Target, a chalcone isomerase domain-containing protein from a Candidatus Competibacteraceae bacterium: MLDNVQLARNGEGVRKRFGMDIYEMAFYLSRATADAKQAIALPGPKQLRFVAQRRLGGGMLGTALLNGMRKNLPAGQEAFYLPYIGEIVKIFKTEPDIREGQTFRIDLLPNRGTHFYIDDKLKGKPIQASGFNEAVLGIWLGRRPVDVDLKRNLLAGAA

Starting binder, a nanobody: QVQLQESGGGLVQAGGSLRLSCAASGRNLDDLIIGWFRQAPGKEREFVATIFWFVPLTYYTDSVKGRFTISRDNAKNTVYLQMNSLKPDDTAVYYCAARPLNRGDVTKPESYQYWGQGTQVTVSS

Here is the predicted structure of the unmutated complex.
Amino acid sequence: MLDNVQLARNGEGVRKRFGMDIYEMAFYLSRATADAKQAIALPGPKQLRFVAQRRLGGGMLGTALLNGMRKNLPAGQEAFYLPYIGEIVKIFKTEPDIREGQTFRIDLLPNRGTHFYIDDKLKGKPIQASGFNEAVLGIWLGRRPVDVDLKRNLLAGAA
Amino acid sequence: QVQLQESGGGLVQAGGSLRLSCAASGRNLDDLIIGWFRQAPGKEREFVATIFWFVPLTYYTDSVKGRFTISRDNAKNTVYLQMNSLKPDDTAVYYCAARPLNRGDVTKPESYQYWGQGTQVTVSS
């Protein structure tokens, strides 16, 4: 239940890089969806949950989010979103490293913005910019996702 | 409450280099975005490059990518614009500007609250 809407797990998988597991993640939304564009466009709240599979530096995580978003933004939109991406980087850079097994999540709320949590504690202020929830989802579900296999697993849909 | 002072302008031959400095003073510099803009005679101010004070985030207009580098020295509260491979079209008054994070598109002059007085850069052919 998020924002008074029942969410279901749409898929889950592991982000891998250089043969290492970086984090497990799960994608939640209100209706099972196997198509990336439909998932991003579906009205209502969405949630991404993460479990760190190793120690993650806040600077490294912030930079990865920054790079993932910049790779998936439509041409001409980067300059508008840069300040908001900067807020994400600041949130993670000012936090302690995320330990193996530690959880973090992103709540993507319509009209109330993007909320970042570490150990269920809200970090920074919510980021309210038009289209920003969709830009964040682009990191994993966009045309140039951080991990193609992970994108596929997050979109498993009605399983 | 933020004051900005540019320096380092001058006359240079095409293909040459200049480094501009923007010294910042005042309160709460940590939450600022610093930008460089330029204005050629008869034209509106145009965006050149921006750097975030707290995070390692930069952005450049297409015409200067690969030639210009924006950087900062937090100990000196100074932002630099290293300009290499200068062209006559780079001739302009260069302005340093500052703004808070949450004001939208970083390329829009109207989003910047604080401005320096400008420094002239002239590139001869």
């Amino acid at each position: 239940m998020l924002d008074n809407v029942q969410l279901a797990r749409n898929g889950e998988g592991v982000r891998k890089r250089f043969g290492m597991d970086i984090y497990e993640m799960a994608f939640y939304l209100s209706r099972a969806t196997a198509d990336a564009k439909q998932a991003i466009a579906l009205p209502g709240p969405k949630q991404l949950r993460f479990v760190a599979q190793r120690r993650l530096g806040g600077g490294m995580l912030g930079t990865a989010l920054l790079n993932g978003m910049r790779k998936n933004l439509p041409a001409g939109q980067e300059a508008f979103y840069l300040p908001y991406i900067g807020e994400i980087v600041k949130i993670f850079k000012t936090e302690p490293d995320i330990r193996e097994g530690q959880t973090f999540r992103i709540d993507l709320l319509p009209n109330r913005g993007t909320h970042f949590y570490i150990d269920d504690k809200l970090k920074g202020k919510p980021i309210q910019a038009s289209g920003f929830n969709e830009a964040v989802l682009g990191i994993w579900l966009g045309r140039r996702p951080v991990d193609v296999d992970l994108k596929r697993n997050l979109l498993a849909g009605a399983a | 409450q933020v004051q900005l002072q540019e320096s380092g302008g001058g006359l240079v031959q095409a293909g040459g280099s200049l480094r501009l400095s923007c010294a910042a003073s005042g309160r709460n510099l940590d939450d600022l975005i610093i930008g460089w803009f330029r204005q050629a005679p008869g034209k509106e101010r145009e965006f050149v490059a921006t750097i975030f004070w707290f995070v390692p985030l930069t952005y450049y207009t297409d015409s200067v990518k690969g030639r210009f580098t924006i950087s900062r020295d937090n100990a000196k509260n100074t932002v630099y614009l290293q300009m290499n491979s200068l062209k006559p079209d780079d001739t302009a008054v260069y302005y340093c500007a500052a703004r808070p994070l949450n004001r939208g598109d970083v390329t829009k002059p109207e989003s910047y609250q604080y401005w320096g007085q400008g420094t002239q850069v002239t590139v001869s052919s």

The site is a helical patch of the target, with nonpolar L66, A79, F80, L82, P83 and V89, small G86, aromatic Y84, and charged R70, E78, E87, K90 and K93. All of the nanobody's CDR loops reach it. Numbering is sequential along each chain, not by an antibody scheme, and every mutation is in the binder. All structures and binding outcomes here are computed, not measured.

## Design 1: F52Y, L57I

In CDR2, F52 rests on the target's L82, P83 and G86, and L57 on its L66, R70 and L82. Scoring F52Y with L57I suggests much poorer binding, so the starting design stays. Y52 keeps its neighbours and adds a hydrogen bond to the L82 backbone, while I57 retains only L66. Lost packing or the cost of burying a hydroxyl could outweigh the new bond.

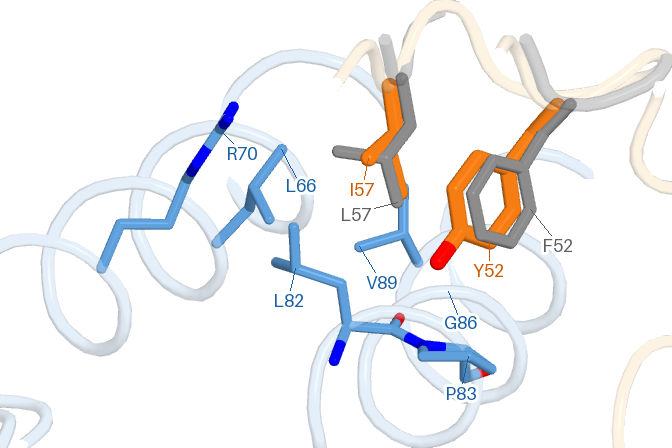
F52Y and L57I near target L66, R70, L82, P83 and G86, with old side chains gray, new ones orange and target residues blue. Each close-up shows one of several predicted models, with close polar atoms joined by dashes; the text follows the consensus of the predictions, so the two can differ.

## Design 2: I33L, D105S

I33 in CDR1 touches the target's P83, and D105 in CDR3 lies against its A79 and F80. Seemingly, the variant's predicted affinity is lower than that of the best design so far. L33 makes no lasting contact, and S105 keeps only F80. Both changes thin the packing, which may explain the drop.

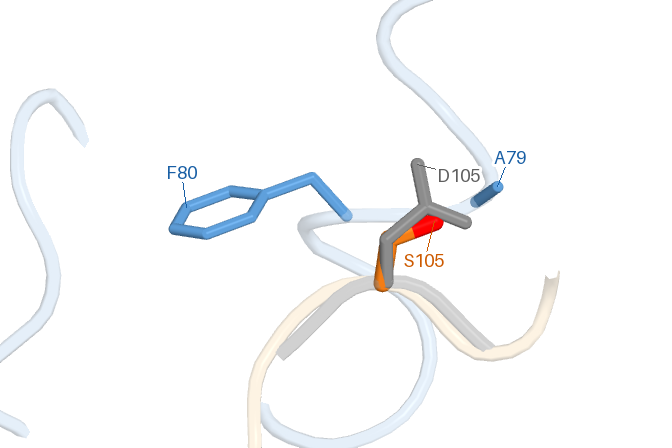
D105S beside target A79 and F80.

## Design 3: F52D, F54W

F52 covers the target's L82, P83 and G86, while F54 meets its K90 and T94. Relative to the best design so far, these mutations are predicted to make a far poorer binder. The variant cannot be placed reliably on the target. Putting a charge against a nonpolar patch is a plausible cause, though the larger W54 may contribute.

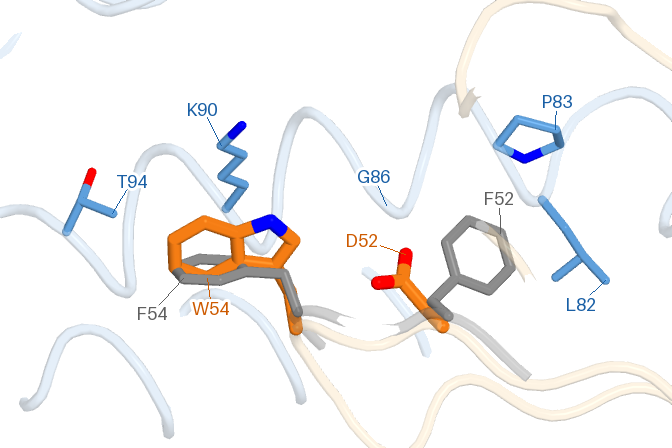
F52D and F54W with target L82, P83, G86, K90 and T94.

## Design 4: D31E, Y59H, G104F

D31 forms a salt bridge with the target's K90, Y59 lies on its E78, A79 and L82, and G104 grazes its A79, F80, P83 and Y84. Scoring the trio suggests poorer binding. E31 loses the bridge, H59 keeps the same neighbours, and F104 only brushes P83. The binder's R103 gains a bridge to target E87 but nears the like-charged K125, and I33 leaves P83. No single cause stands out.

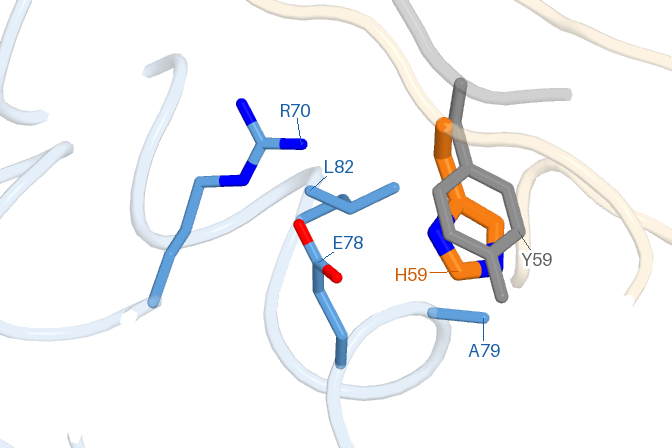
Y59H among target R70, E78, A79 and L82.

## Design 5: F52Y, R99Y

F52 sits on the target's L82, P83 and G86, and R99 in CDR3 just reaches P83. The variant's modelled affinity appears far lower than that of the best design so far. No dependable binding arrangement emerges. Both designs containing F52Y fare very poorly, hinting that the hydroxyl is unwelcome, although neither tests it alone.

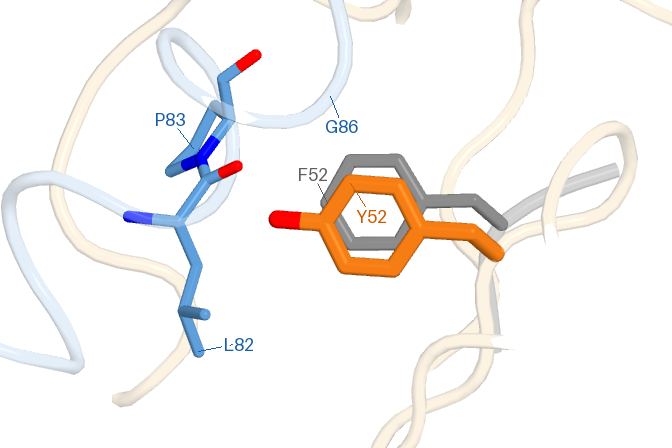
F52Y beside target L82, P83 and G86.

## Design 6: F54E, N102Y

F54 lies against the target's K90 and T94, and N102 hydrogen-bonds to its E87. Relative to the best design so far, the pair gives a poorer predicted binder. E54 forms a salt bridge with K90 and a backbone hydrogen bond to K93, while Y102 still bonds to E87 and also meets Y84. Exposed polar pairs compete with water, so they may not repay the loss of the phenyl ring.

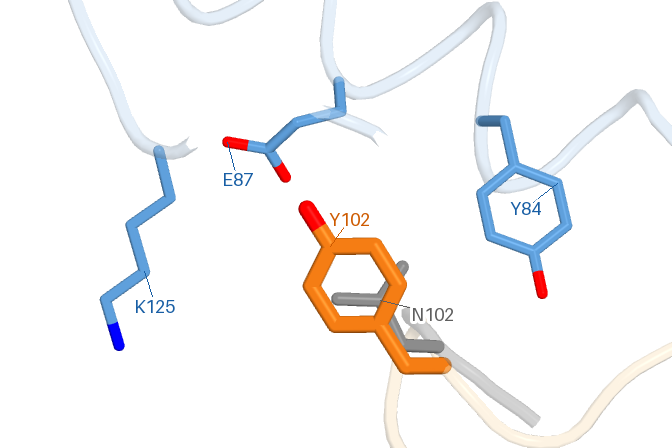
N102Y near target Y84, E87 and K125.

## Design 7: I33Y, Y59F, G104F

I33 touches the target's P83, Y59 covers its E78, A79 and L82, and G104 skims the surface around F80. Scoring these mutations suggests weaker binding. F59 preserves the old contacts and F104 adds little. Y33 hydrogen-bonds to the L82 backbone, but the binder's F52 loses L82 and P83, so the new ring may be displacing a useful one.

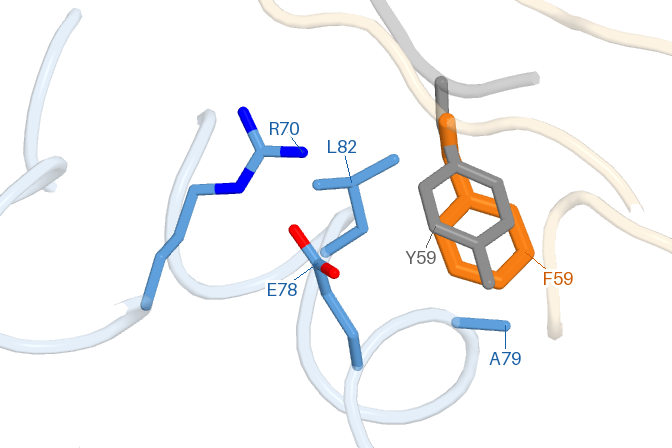
Y59F with target R70, E78, A79 and L82.

## Design 8: D31S, P56E, G104F

D31 pairs with the target's K90, P56 has no persistent contact, and G104 lightly touches the patch near F80. Seemingly, predicted affinity is about the same, and the starting design remains the best so far. S31 gives up the salt bridge, E56 stays clear of the target, and F104 grazes P83. New packing by the binder's F54 and L101 may offset losses elsewhere. The bridge appears dispensable in this combination.

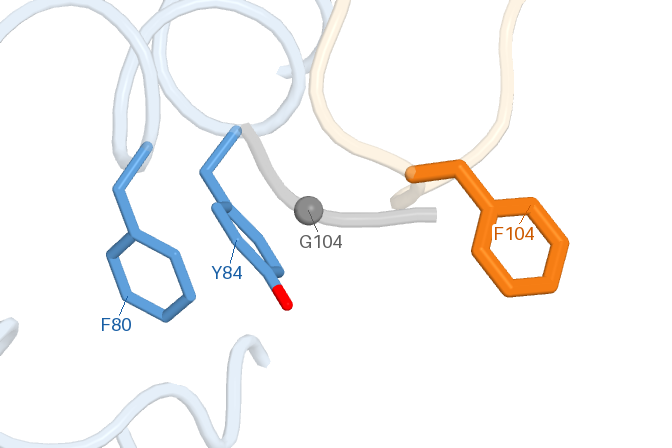
G104F near target F80 and Y84.

## Design 9: T58E, L101W, N102W

T58 makes a backbone hydrogen bond to the target's R70, L101 brushes its P83 and E87, and N102 bonds to E87. Relative to the best design so far, the mutations are expected to make a poorer binder. E58 keeps its bond, W101 spreads over G86, E87 and K90, and W102 covers Y84 and E87 without the hydrogen bond. Large rings may suit this partly charged surface poorly, despite their added contact.

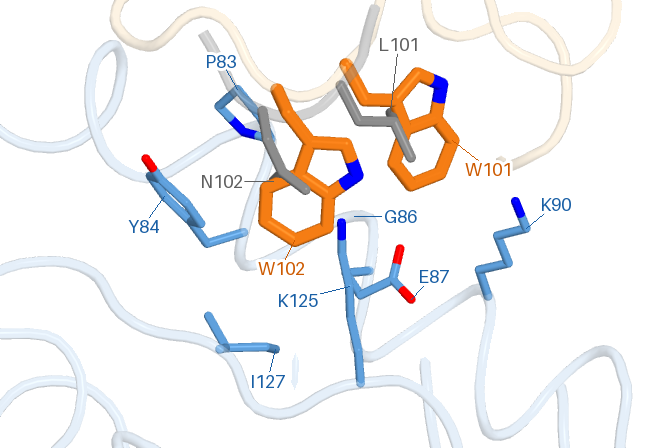
L101W and N102W around target P83, Y84, G86, E87 and K90.

## Design 10: L101D, V106R

L101 lightly contacts the target's P83 and E87. V106 nestles against its A79, L82 and P83, with a backbone-to-backbone hydrogen bond to A79. Scoring the pair suggests far weaker binding. The modelled placement is too uncertain to read. R106 would bring charge to a nonpolar patch, and D101 could repel E87.

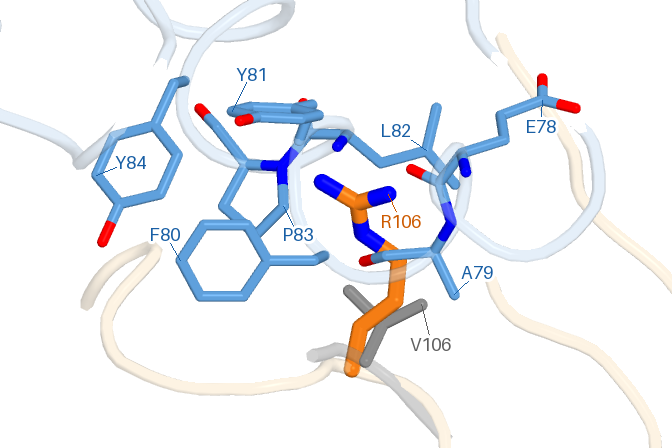
V106R laid onto the earlier design's pose, near target A79, L82 and P83.

## Design 11: V55I, N102A, V106M

V55 touches the target's V89 and K90, N102 bonds to its E87, and V106 sits against its A79, L82 and P83. The variant's predicted affinity appears higher, and it becomes the best design so far, with all three mutations carried forward. I55 meets V89 and K93, A102 trades the E87 bond for contact with Y84, and M106 keeps valine's contacts. The binder's F54 gains G86 and V89, though T58 loses its bond to R70. A closer nonpolar fit may be responsible, but no mutation can be credited alone.

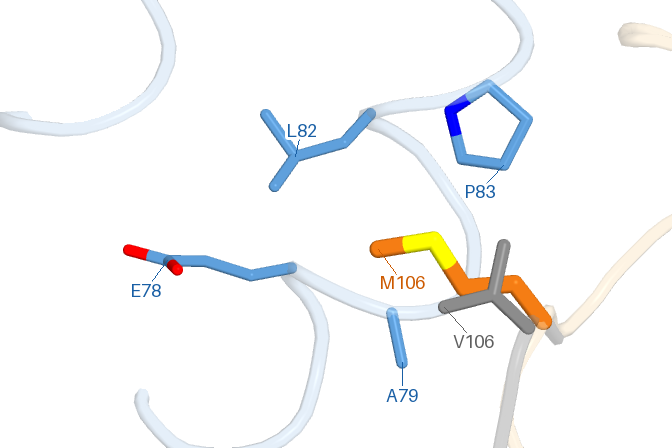
V106M beside target E78, A79, L82 and P83.

## Design 12: F54W, T58S, T107V

F54 now rests on the target's G86, V89 and K90, while T58 grazes R70 and T107 grazes A79. Relative to the best design so far, these changes give a poorer predicted binder. S58 and V107 remain peripheral. W54 shifts to K90, K93 and T94, suggesting that the larger ring fits less well over G86 and V89.

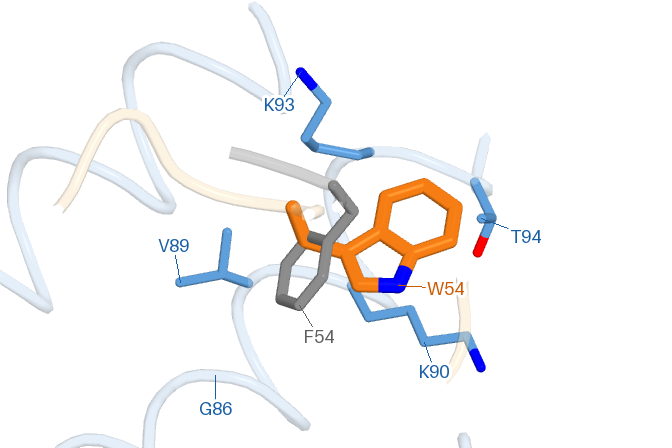
F54W with target G86, V89, K90, K93 and T94.

## Design 13: Y59D, A102S

Y59 lies on the target's E78 and A79, and A102 on its Y84. Scoring Y59D with A102S suggests poorer binding. S102 keeps Y84 and restores a hydrogen bond to E87, but D59 replaces ring packing with a negative charge beside E78. That repulsion is the likelier cause.

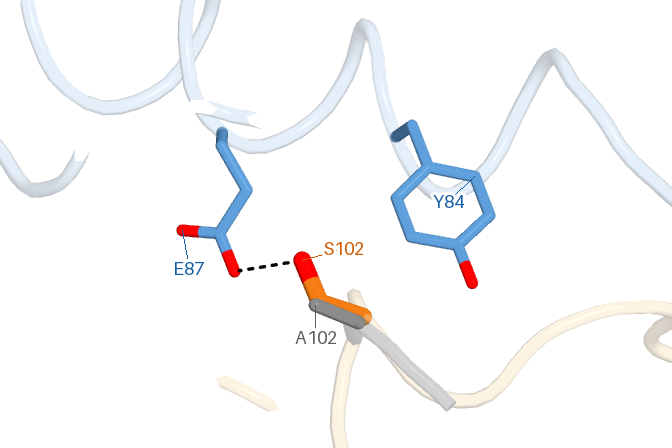
A102S near target Y84 and E87.

## Design 14: F54T, G104V, D105N

F54 covers the target's G86, V89 and K90, G104 now makes a backbone hydrogen bond to Y84, and D105 touches A79 and F80. Seemingly, computed affinity falls far below that of the best design so far. T54 offers only a backbone bond to K93, V104 loses the Y84 bond, and N105 keeps just A79. The binder's I33 and F52 also leave P83, so the damage probably spreads across the interface.

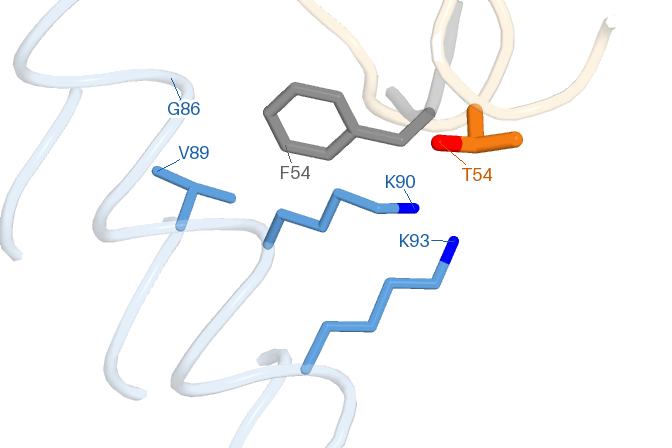
F54T beside target G86, V89, K90 and K93.

## Design 15: R99M, P100E

R99 only skims the target's P83, and P100 has no regular contact. Relative to the best design so far, the pair makes a better predicted binder, and both mutations are carried forward. M99 settles onto P83, while E100 stays off the target. The binder's L101 gains G86 and K90, and D31 gains contact with K90, though I55 and L57 lose some packing. Methionine plausibly suits the proline ring better than arginine does, but replacing P100 could also help by relaxing the loop.

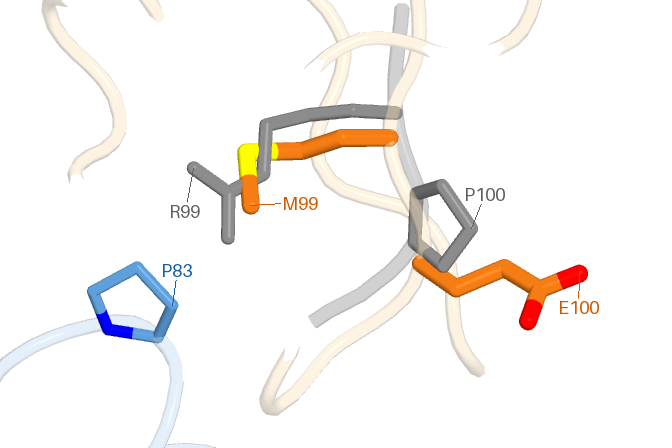
R99M and P100E near target P83.

## Design 16: L32Y, K108R, Q113D

None of L32, K108 and Q113 consistently touches the target. Scoring their replacements suggests poorer binding. The new residues do not engage it either, although the binder's D31 loses target K90. The contacts explain little here, and an indirect effect on loop shape is possible.

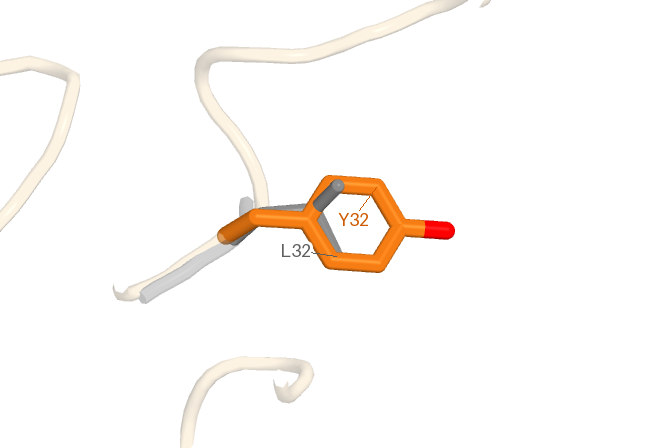
L32Y, with no target residue close enough to be drawn.

## Design 17: R103K, D105E

R103 brushes the target's Y84, and D105 lies against its A79 and F80. The variant's expected affinity appears lower than that of the best design so far. K103 stays marginal, E105 keeps only F80, and the binder's M106 loses its backbone bond to A79. With both charges preserved, side-chain shape probably matters to how this loop sits.

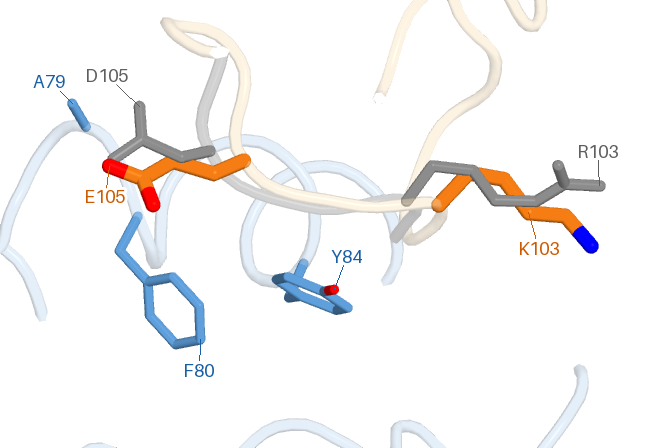
R103K and D105E with target A79, F80 and Y84.

## Design 18: G104Y, D105I

G104 bonds through its backbone to the target's Y84, and D105 touches its A79 and F80. Relative to the best design so far, these mutations give a far poorer predicted binder. Y104 loses the bond and merely grazes P83, while I105 comes away from the target. The binder's M99 also leaves P83, and A102 loses a backbone bond to it. The bulkier pair likely distorts CDR3.

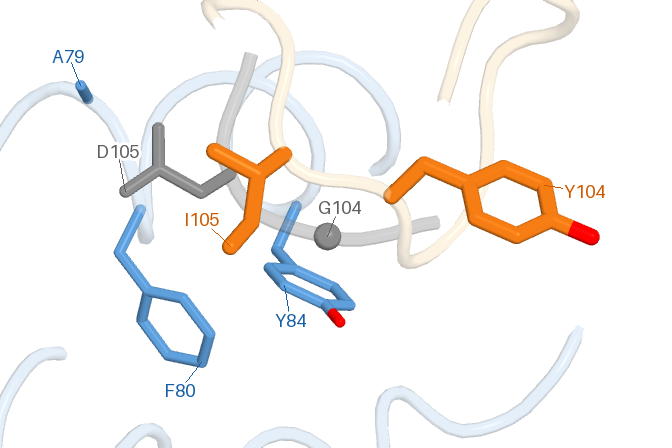
G104Y and D105I near target A79, F80 and Y84.

## What the predictions favor

The best design overall is design 15, carrying V55I, R99M, P100E, N102A and V106M. It is predicted to bind far better than the start, with a confidently modelled interface.

Final sequence: QVQLQESGGGLVQAGGSLRLSCAASGRNLDDLIIGWFRQAPGKEREFVATIFWFIPLTYYTDSVKGRFTISRDNAKNTVYLQMNSLKPDDTAVYYCAAMELARGDMTKPESYQYWGQGTQVTVSS

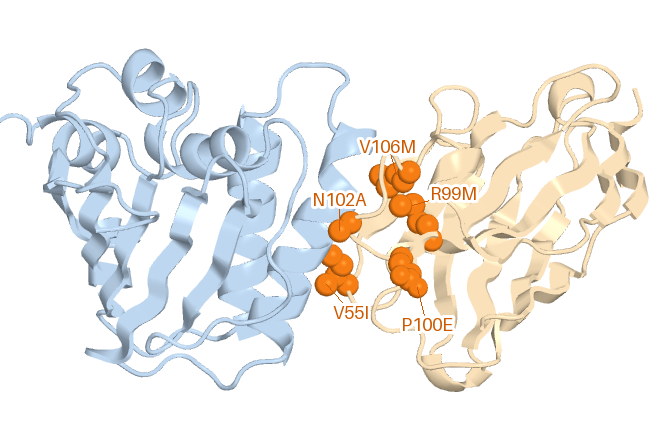
The final complex, with the target pale blue, the binder pale orange and side chains that differ from the start as orange spheres.

The predictions favor nonpolar cover for the target's L82 and P83, supplied by the binder's I33, F52, M99 and M106. Further along, they favor phenylalanine at binder position 54 over target G86, V89 and K90, flanked by aliphatic I55 and L101. An aromatic residue at binder position 59 suits target E78 and A79.

CDR3 also binds through its backbone, with A102, G104 and M106 hydrogen-bonding to target P83, Y84 and A79, respectively. The favored loop has small residues at 102 and 104 and aspartate at 105, although phenylalanine at 104 is tolerated in one earlier combination.

Since mutations always come in groups, the cautions are inferences. The predictions argue against polar or charged replacements at binder positions 52 and 106, an acid beside target E78, and large rings at 101 and 102. They also discourage giving up snug nonpolar packing for an extra hydrogen bond or salt bridge.